Reading an antibody interface on a BrnT family toxin

The binder, an antibody Fv, covers a patch of beta sheet on a BrnT family toxin, together with a neighbouring helix and loop. The patch mixes aromatic and aliphatic side chains with charged ones. All structures and mutation effects here are inferred by computation, not measured.

Target: MNDYEWDESKRLSNVAKHRIDFAAVNEFEWETAHAEESDRYGEIRYAATGYIGSRLHRVIYTIRGDRKRIISIRKASPREMREYAQA

Starting binder: VH: QVQLVESGGGVVQPGRSLRLSCAASGFTFSKYAMHWVRQAPGKGLEWVAIILYNGNKKYYADSVKGRFTISRDNSKNTLHLQMNSLRAEDTAIYYCARPKHNDPVDHLKFVLGVWGQGTTVTVSS VL: QSVLTQPPSVSEAPRQRVTISCSGSSSNIGSNRINWYQQFPGKAPKLLIYYDNQRPSGVSDRFSGSKSGTSASLAISGLQSEDEAYYYCAAYDSSSNTGVFGGGTKLTVL

A model of the two together, with the target as the first chain:
Amino acid sequence: MNDYEWDESKRLSNVAKHRIDFAAVNEFEWETAHAEESDRYGEIRYAATGYIGSRLHRVIYTIRGDRKRIISIRKASPREMREYAQA
Amino acid sequence: QVQLVESGGGVVQPGRSLRLSCAASGFTFSKYAMHWVRQAPGKGLEWVAIILYNGNKKYYADSVKGRFTISRDNSKNTLHLQMNSLRAEDTAIYYCARPKHNDPVDHLKFVLGVWGQGTTVTVSS
Amino acid sequence: QSVLTQPPSVSEAPRQRVTISCSGSSSNIGSNRINWYQQFPGKAPKLLIYYDNQRPSGVSDRFSGSKSGTSASLAISGLQSEDEAYYYCAAYDSSSNTGVFGGGTKLTVL
């Protein structure tokens, strides 16, 4: 079960900056994603590289209860694509 | 209500086979990696195997590699453990377990939030 | 025997505080979050602490976890007779891609 939540202002900022609506996370392929803990003070953050459609994307999120709180979504960088391929 | 129910335990002779099943309900089974964990009489917990979401990746403890096969049927919400070449040291209660979160992060997959009641396997002459 | 090392037993008087230690290596506790399970006799284990120090809903704040380097501790304050159980630490081990458990600690409330 992949329930999502987000801050509306962060969703709008992500659209302006990356041209990606957080709703796209509903199509993110978690099954084949490679995710890692991204160390931040306070709430633990995670970074996942995985497919939305035919393109690799990078999703930054936290976990609150049983839901993922989405912080940002963008297309994966060349480095992140190489790291995904090596896994 | 999230629930896991194991079955298929019994008493068998060394060298024989047994197949365990775990029926899952109350959650989207295909979204979760699934685990088997066992506990020998009077002993601690021992992790046995994990199978990822669609069954494409499986990992085993060294003590069971080559003898046990974990599998899942997502259309029937069932998890299985095929146990071949059973030995006395395989005698244990076998638990089916689900992670608390449906997330690909390795340590999140090993946070076991849901457990069945277990099914007992006894391997003796 | 167990990949993670725990004392076999600990005991303490009611209303006091007890700690249960767990020792591992860089490939498990040193690199990954640690979890704790509570198991009453004849029952399945129950997740007690996850992510080093997080409590699932329904777990009393008398239970707390901490981690330093390759060692972790479970603390139980205000001990009650219903806390008598076995306690297991657990972690993912990145060198083997497996889960590992401690050998378990029996808590006796005197």
């Amino acid at each position: 079960m992949n329930d999502y939540e987000w801050d509306e202002s962060k969703r709008l900022s992500n659209v302006a900056k990356h041209r990606i609506d957080f709703a796209a996370v509903n199509e993110f392929e978690w099954e084949t994603a490679h995710a890692e803990e991204s160390d931040r003070y306070g709430e633990i953050r995670y970074a996942a590289t995985g497919y939305i459609g035919s393109r690799l994307h990078r999703v930054i999120y936290t976990i609150r209860g049983d839901r993922k709180r989405i912080i940002s979504i963008r297309k994966a960088s060349p480095r992140e694509m190489r790291e995904y391929a090596q896994a | 209500q999230v629930q896991l129910v194991e079955s298929g335990g019994g008493v068998v002779q060394p060298g024989r086979s047994l197949r365990l099943s775990c029926a899952a309900s109350g959650f989207t089974f295909s979204k979760y990696a699934m685990h088997w964990v066992r506990q020998a009489p009077g002993k601690g917990l021992e992790w046995v195997a994990i199978i990822l979401y669609n069954g494409n990746k499986k990992y085993y403890a060294d003590s069971v590699k080559g003898r046990f096969t974990i599998s899942r049927d997502n259309s029937k919400n069932t998890l299985h453990l095929q146990m071949n070449s059973l030995r006395a040291e395989d005698t244990a209660i076998y638990y089916c377990a689900r992670p608390k979160h449906n997330d690909p992060v390795d340590h999140l997959k090993f946070v076991l939030g849901v457990w069945g009641q277990g099914t007992t396997v006894t391997v003796s002459s | 025997q167990s990949v993670l090392t725990q004392p076999p037993s600990v005991s303490e008087a009611p209303r006091q505080r007890v700690t249960i230690s767990c020792s591992g290596s860089s490939s498990n506790i040193g690199s990954n979050r640690i979890n704790w399970y509570q198991q009453f006799p004849g029952k399945a284990p129950k997740l007690l602490i996850y992510y080093d120090n997080q409590r699932p809903s329904g777990v009393s704040d008398r239970f707390s976890g901490s981690k330093s380097g390759t060692s972790a501790s479970l603390a139980i304050s205000g001990l009650q007779s219903e806390d008598e159980a076995y306690y297991y630490c657990a972690a993912y081990d990145s060198s083997s891609n497996t889960g590992v458990f401690g050998g378990g600690t029996k808590l006796t409330v005197l």

H: and L: mark heavy and light chain residues, numbered sequentially along each chain, and unprefixed residues belong to the target. Each mutant is built on and compared with the current lead, initially the starting binder.

Would H:threonine 28 to tryptophan, H:tyrosine 32 to isoleucine and H:aspartate 103 to tryptophan strengthen the binder's grip? No, the predicted grip is far weaker, with no reliable pose. The first two positions have no steady contact, but H:Asp103, in CDR-H3, hydrogen-bonds to Tyr61 and forms a salt bridge with Lys68. Losing that acid is a plausible cause, though it is not isolated here.

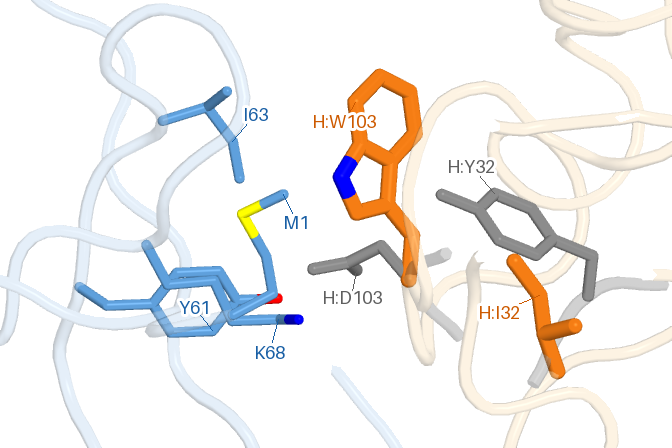
H:Trp103 and H:Ile32 near Met1, Tyr61 and Lys68, with old side chains gray, new ones orange and target residues blue. In every panel, a dashed line is a polar contact in that particular model; only those that persist from model to model count as bonds in the text.

Do H:histidine 101 to phenylalanine, H:valine 105 to leucine and H:leucine 108 to phenylalanine improve binding? No, predicted binding is much worse, and the placement becomes uncertain. In the lead, H:His101 rests on Ile63, H:Val105 on Ala35 and Tyr46, and H:Leu108 on Tyr46. Three larger side chains may crowd the loop against the sheet.

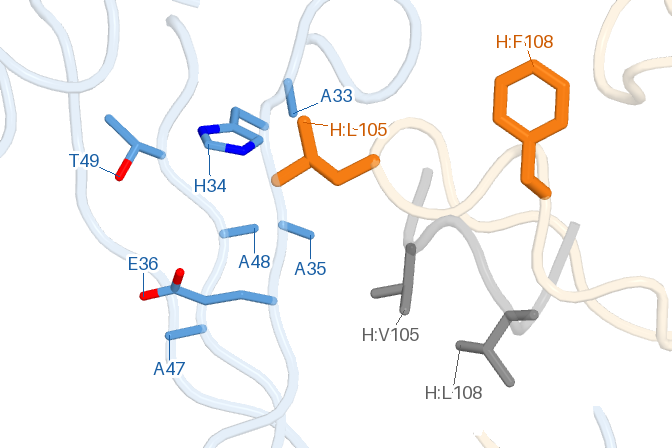
H:Leu105 and H:Phe108 overlaid on the lead's pose near Ala33, His34 and Ala35.

Is H:lysine 31 to glutamate beneficial, detrimental or neutral? Strongly detrimental, by prediction. This CDR-H1 lysine has no steady contact, so the contacts do not explain why the mutant lacks a dependable pose. Its positive charge may suit a patch carrying several acids.

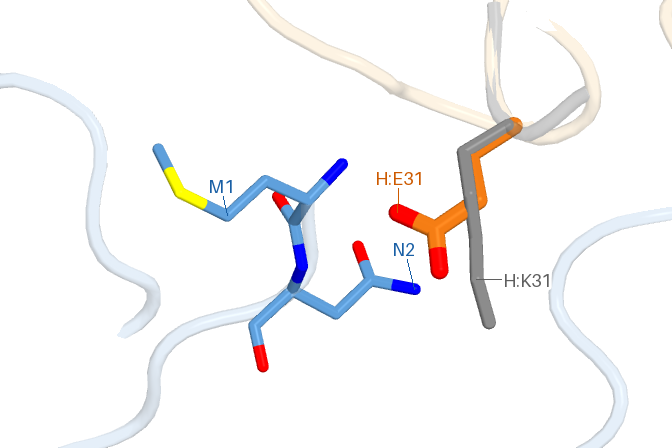
H:Glu31 overlaid on the lead's pose near Met1 and Asn2.

If we introduce H:aspartate 103 to tyrosine, should we expect improvement? No, expect a steep decline and no settled pose. Tyrosine can hydrogen-bond, but it is bulky and cannot form the salt bridge with Lys68. This single mutation suggests that the site wants a compact acid.

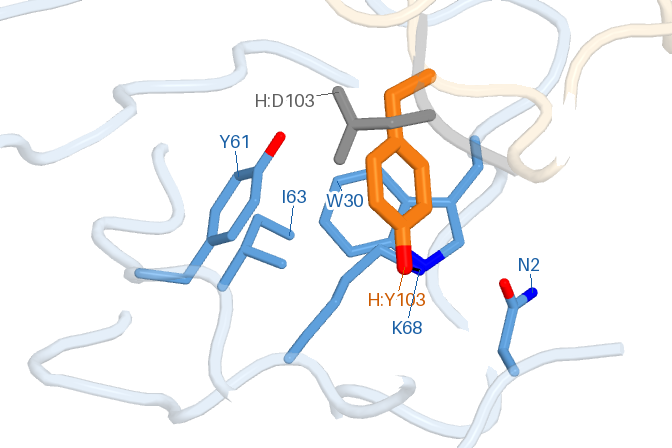
H:Tyr103 near Trp30, Tyr61, Ile63 and Lys68.

Would H:asparagine 102 to histidine with L:arginine 33 to phenylalanine tighten the hold? No, the modelled hold is far weaker and its geometry uncertain. H:Asn102 bonds to Lys68 through backbone, while L:Arg33, in CDR-L1, pairs with Glu37 and leans on Ile44. Phenylalanine cannot keep that charge pair, although either mutation could be responsible.

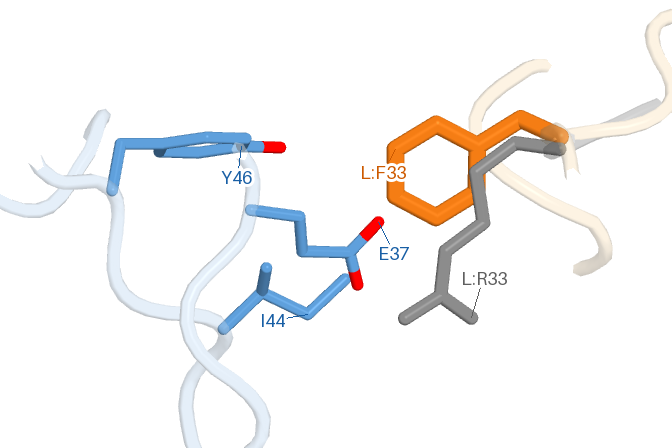
L:Phe33 overlaid on the lead's pose near Glu37, Ile44 and Tyr46.

Do H:histidine 101 to phenylalanine, L:asparagine 32 to arginine and L:isoleucine 34 to valine improve binding? Yes, predicted binding improves, and all three enter the current lead. H:Phe101 keeps the contact with Ile63, where a nonpolar ring may fit better. Neither light chain position touches the target steadily before or after, and the credit cannot be divided. The earlier decline with H:Phe101 now points toward H:Leu105 or H:Phe108.

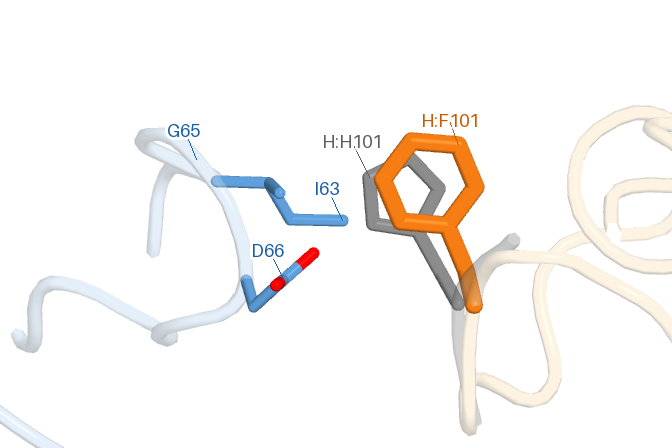
H:Phe101 near Ile63, Gly65 and Asp66.

Which describes H:aspartate 103 to leucine: beneficial, detrimental or neutral? Severely detrimental in the model, which finds no convincing pose. The lead's aspartate touches Ile63 as well as bonding to Tyr61 and Lys68. Leucine is similar in shape but can make neither bond, suggesting that polar chemistry matters here beyond size.

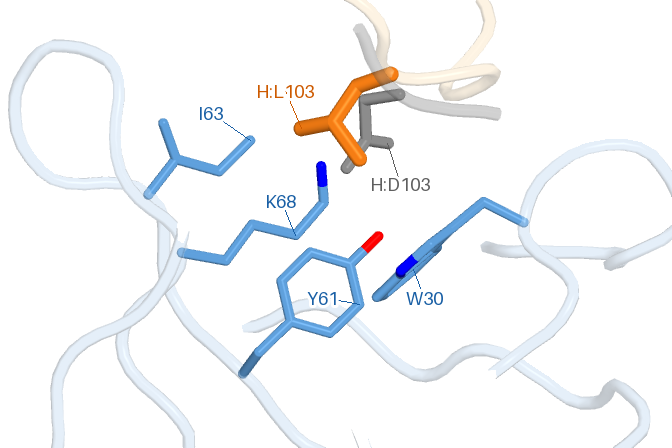
H:Leu103 overlaid on the lead's pose near Tyr61, Ile63 and Lys68.

Should we expect a gain from H:lysine 31 to histidine, H:tyrosine 53 to histidine and H:aspartate 103 to glycine? No, expect a large loss, with no trustworthy placement. H:Lys31 has no steady partner, H:Tyr53 in CDR-H2 lies against Glu31, and glycine removes the side chain that binds Tyr61 and Lys68. That removal could be enough, but the effects are not separated.

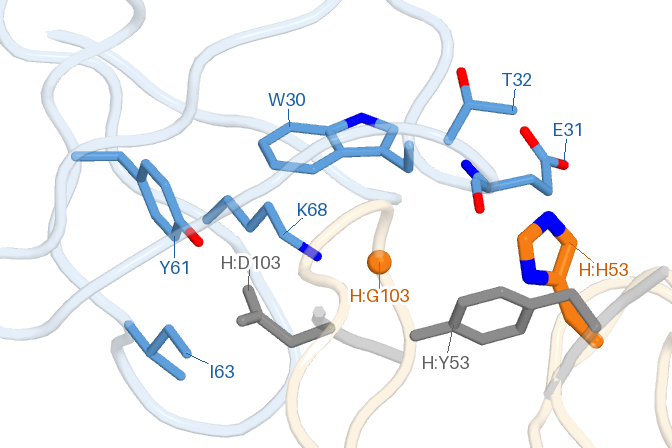
H:Gly103 and H:His53 overlaid on the lead's pose near Glu31, Tyr61 and Lys68.

Would H:tyrosine 53 to lysine with H:leucine 108 to methionine strengthen the grip? No, the computed grip weakens sharply and the pose is unresolved. Lysine beside Glu31 looks attractive by charge, but it gives up a flat packing surface. Methionine puts a more flexible chain where leucine meets Tyr46. Either trade may be costly.

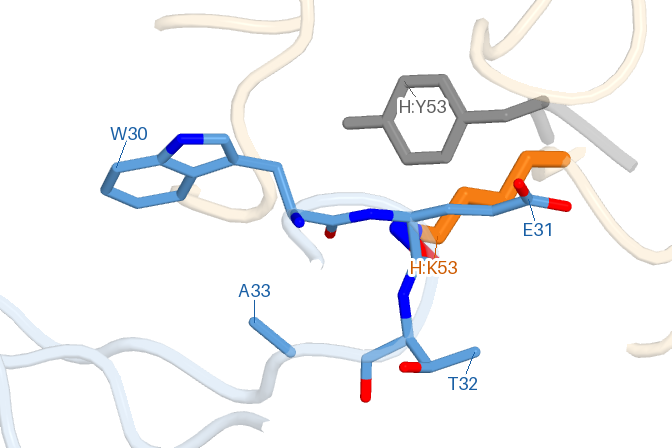
H:Lys53 near Trp30, Glu31, Thr32 and Ala33.

Does H:lysine 31 to alanine with L:arginine 33 to leucine improve binding? No, it is predicted to be far worse, without a reliable pose. Two positive charges disappear, one with no steady partner and one paired with Glu37. The missing salt bridge is the more visible explanation, but both positions remain suspect.

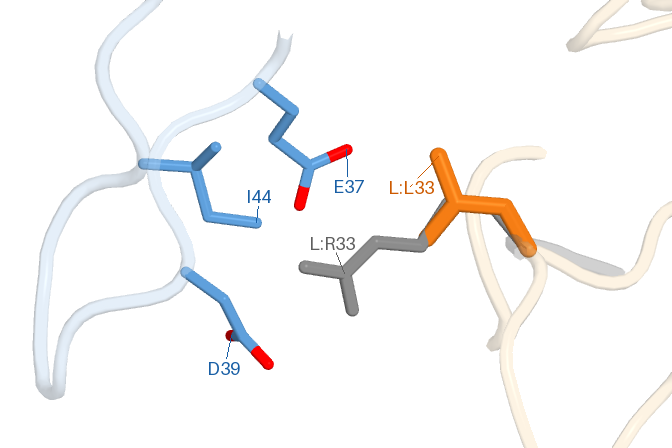
L:Leu33 overlaid on the lead's pose near Glu37, Asp39 and Ile44.

Is H:phenylalanine 101 to tyrosine with L:arginine 33 to aspartate beneficial, detrimental or neutral? The prediction is highly detrimental, with no clear docking position. One mutation adds a hydroxyl to the ring on Ile63. The other replaces Glu37's positive partner with an acid that could repel it.

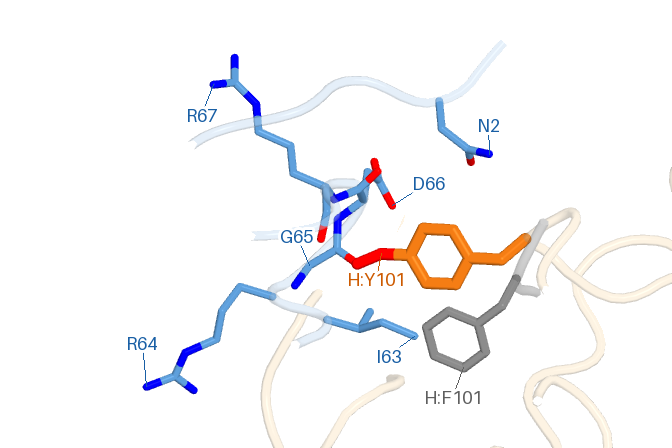
H:Tyr101 near Ile63, Gly65, Asp66 and Arg67.

If we introduce H:phenylalanine 101 to tyrosine alone, should the binder improve? No, expect no meaningful change, so the lead keeps phenylalanine. Both rings sit against Ile63. The hydroxyl appears tolerated, which implicates L:Asp33 in the preceding mutant's decline.

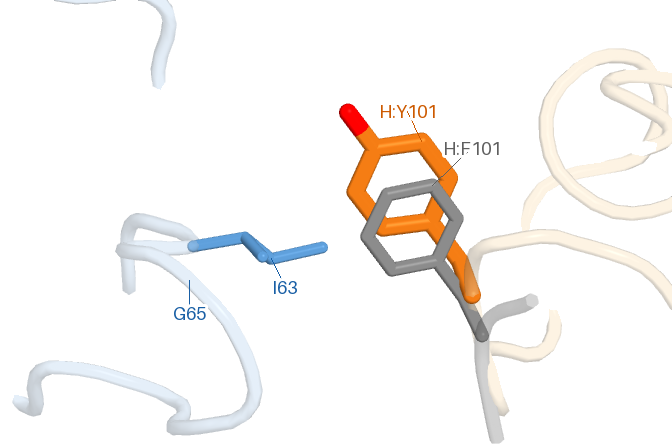
H:Tyr101 near Ile63 and Gly65.

Would H:lysine 100 to leucine strengthen the hold? Yes, the predicted hold is stronger, and this mutant becomes the current lead. This CDR-H3 lysine pairs with Asp66 in the starting binder but has no steady contact in the lead it is tested on. Leucine only grazes Gly65 and Asp66, yet the pose shifts. H:Phe101 gains Asp66 and Arg67, and H:His107 trades packing on Glu37 for a hydrogen bond to Tyr46. H:Asp103 leaves Ile63, and H:Pro104 leaves Ala35. The benefit probably comes from this reseating of the loop.

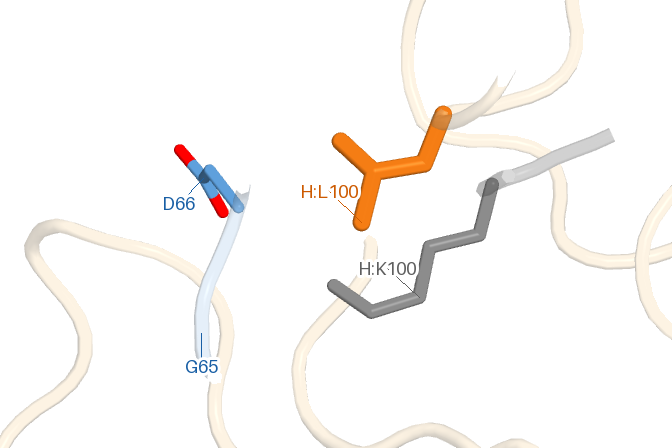
H:Leu100 beside Gly65 and Asp66.

Do H:valine 105 to phenylalanine, H:leucine 108 to asparagine and L:tyrosine 51 to serine improve binding? No, modelled binding is much worse and the placement unreliable. All three original residues press on Tyr46, and L:Tyr51, in CDR-L2, also hydrogen-bonds to it and touches Ile44. Adding bulk at one position while stripping nonpolar surface from two others likely disrupts this cluster.

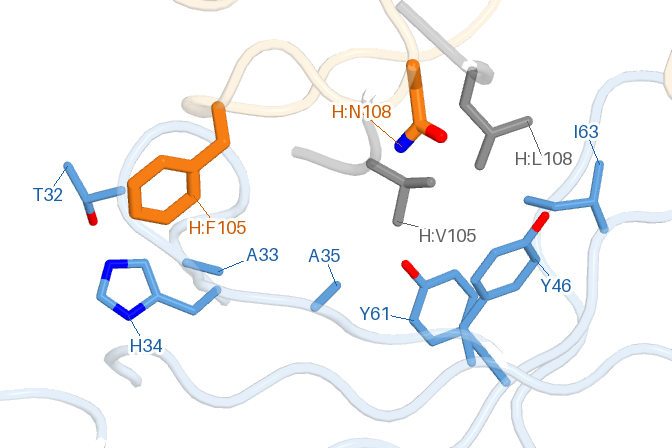
H:Phe105 and H:Asn108 overlaid on the lead's pose near Ala35, Tyr46 and Ile63.

Are H:aspartate 103 to alanine, L:isoleucine 29 to serine and L:arginine 33 to tyrosine together beneficial, detrimental or neutral? Very detrimental, according to the model, which settles on no pose. L:Ile29 has no steady contact, but the other mutations remove the charges that pair with Lys68 and Glu37, a likely reason.

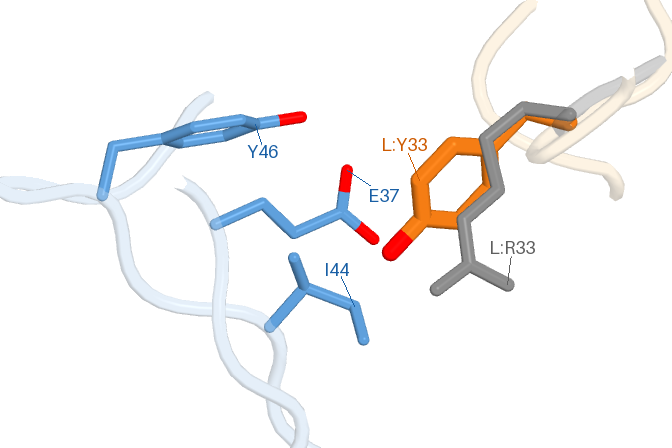
L:Tyr33 overlaid on the lead's pose near Glu37, Ile44 and Tyr46.

Should we expect improvement from L:tyrosine 50 to asparagine with L:aspartate 52 to asparagine? Yes, a large improvement is expected, and both join the current lead. At framework position L:50, asparagine keeps the hydrogen bond to Gly65's backbone while giving up the ring's packing on Ile63 and Gly65. Position L:52, in CDR-L2, has no steady contact in either form. Elsewhere, H:Tyr32 reaches Met1, H:Leu100 settles on Asp66 and H:Asn102 gains a backbone bond to Asn2, while H:Val105 leaves Ala35. Less bulk may allow closer seating, and less negative charge may suit the acidic patch, but neither mutation is tested alone.

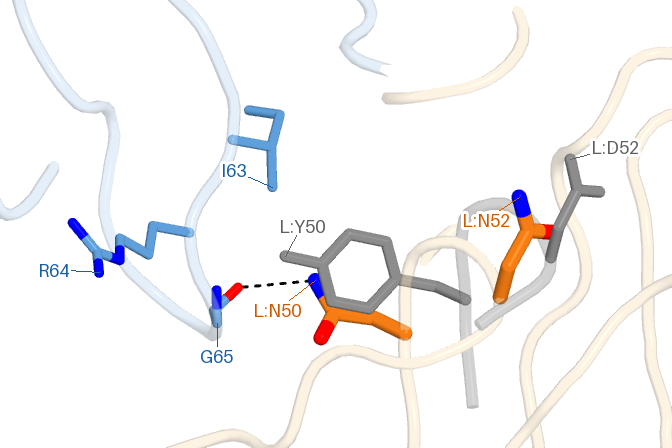
L:Asn50 and L:Asn52 near Ile63, Arg64 and Gly65.

Would H:asparagine 102 to serine with H:aspartate 103 to threonine strengthen the grip? No, the predicted grip is far weaker. Serine retains the backbone bond to Lys68 but loses the bonds to Asn2 and Glu31. Threonine gains a backbone bond to Glu31 but gives up Tyr61 and the Lys68 salt bridge, and H:Tyr32 leaves Met1. Small polar residues apparently cannot replace this pair.

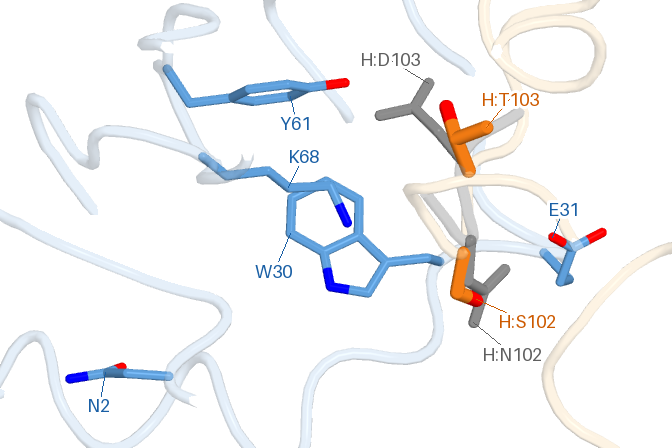
H:Ser102 and H:Thr103 near Asn2, Glu31, Tyr61 and Lys68.

The best design carries H:Leu100, H:Phe101, L:Arg32, L:Val34, L:Asn50 and L:Asn52. It is predicted to bind far better than the starting binder, and its interface is modelled with confidence.

Final binder: VH: QVQLVESGGGVVQPGRSLRLSCAASGFTFSKYAMHWVRQAPGKGLEWVAIILYNGNKKYYADSVKGRFTISRDNSKNTLHLQMNSLRAEDTAIYYCARPLFNDPVDHLKFVLGVWGQGTTVTVSS VL: QSVLTQPPSVSEAPRQRVTISCSGSSSNIGSRRVNWYQQFPGKAPKLLINYNNQRPSGVSDRFSGSKSGTSASLAISGLQSEDEAYYYCAAYDSSSNTGVFGGGTKLTVL

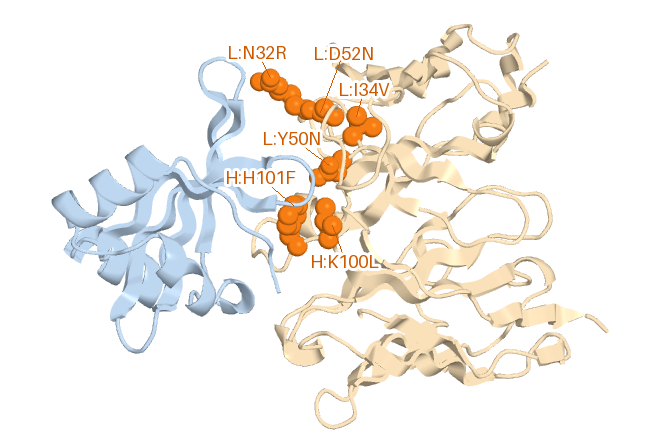
The final complex, with the target pale blue, the binder pale orange and side chains that differ from the start as orange spheres.

The predictions favor two charge anchors, aspartate at H:103 for Lys68 and Tyr61, and arginine at L:33 for Glu37. They favor phenylalanine or tyrosine at H:101 over Ile63, and keeping H:Val105, H:Leu108 and L:Tyr51 around Tyr46, though that trio is only tested in combinations. Toward the helix and amino terminus, the best design retains H:Lys31, H:Tyr53, H:Asn102 and H:Pro104. Beside the Gly65 and Asp66 loop, the predictions prefer leucine at H:100 and a small hydrogen-bonding residue at L:50, the latter tested only together with L:Asn52. They argue against removing either anchor, placing an acid at H:31, or adding bulk around Tyr46.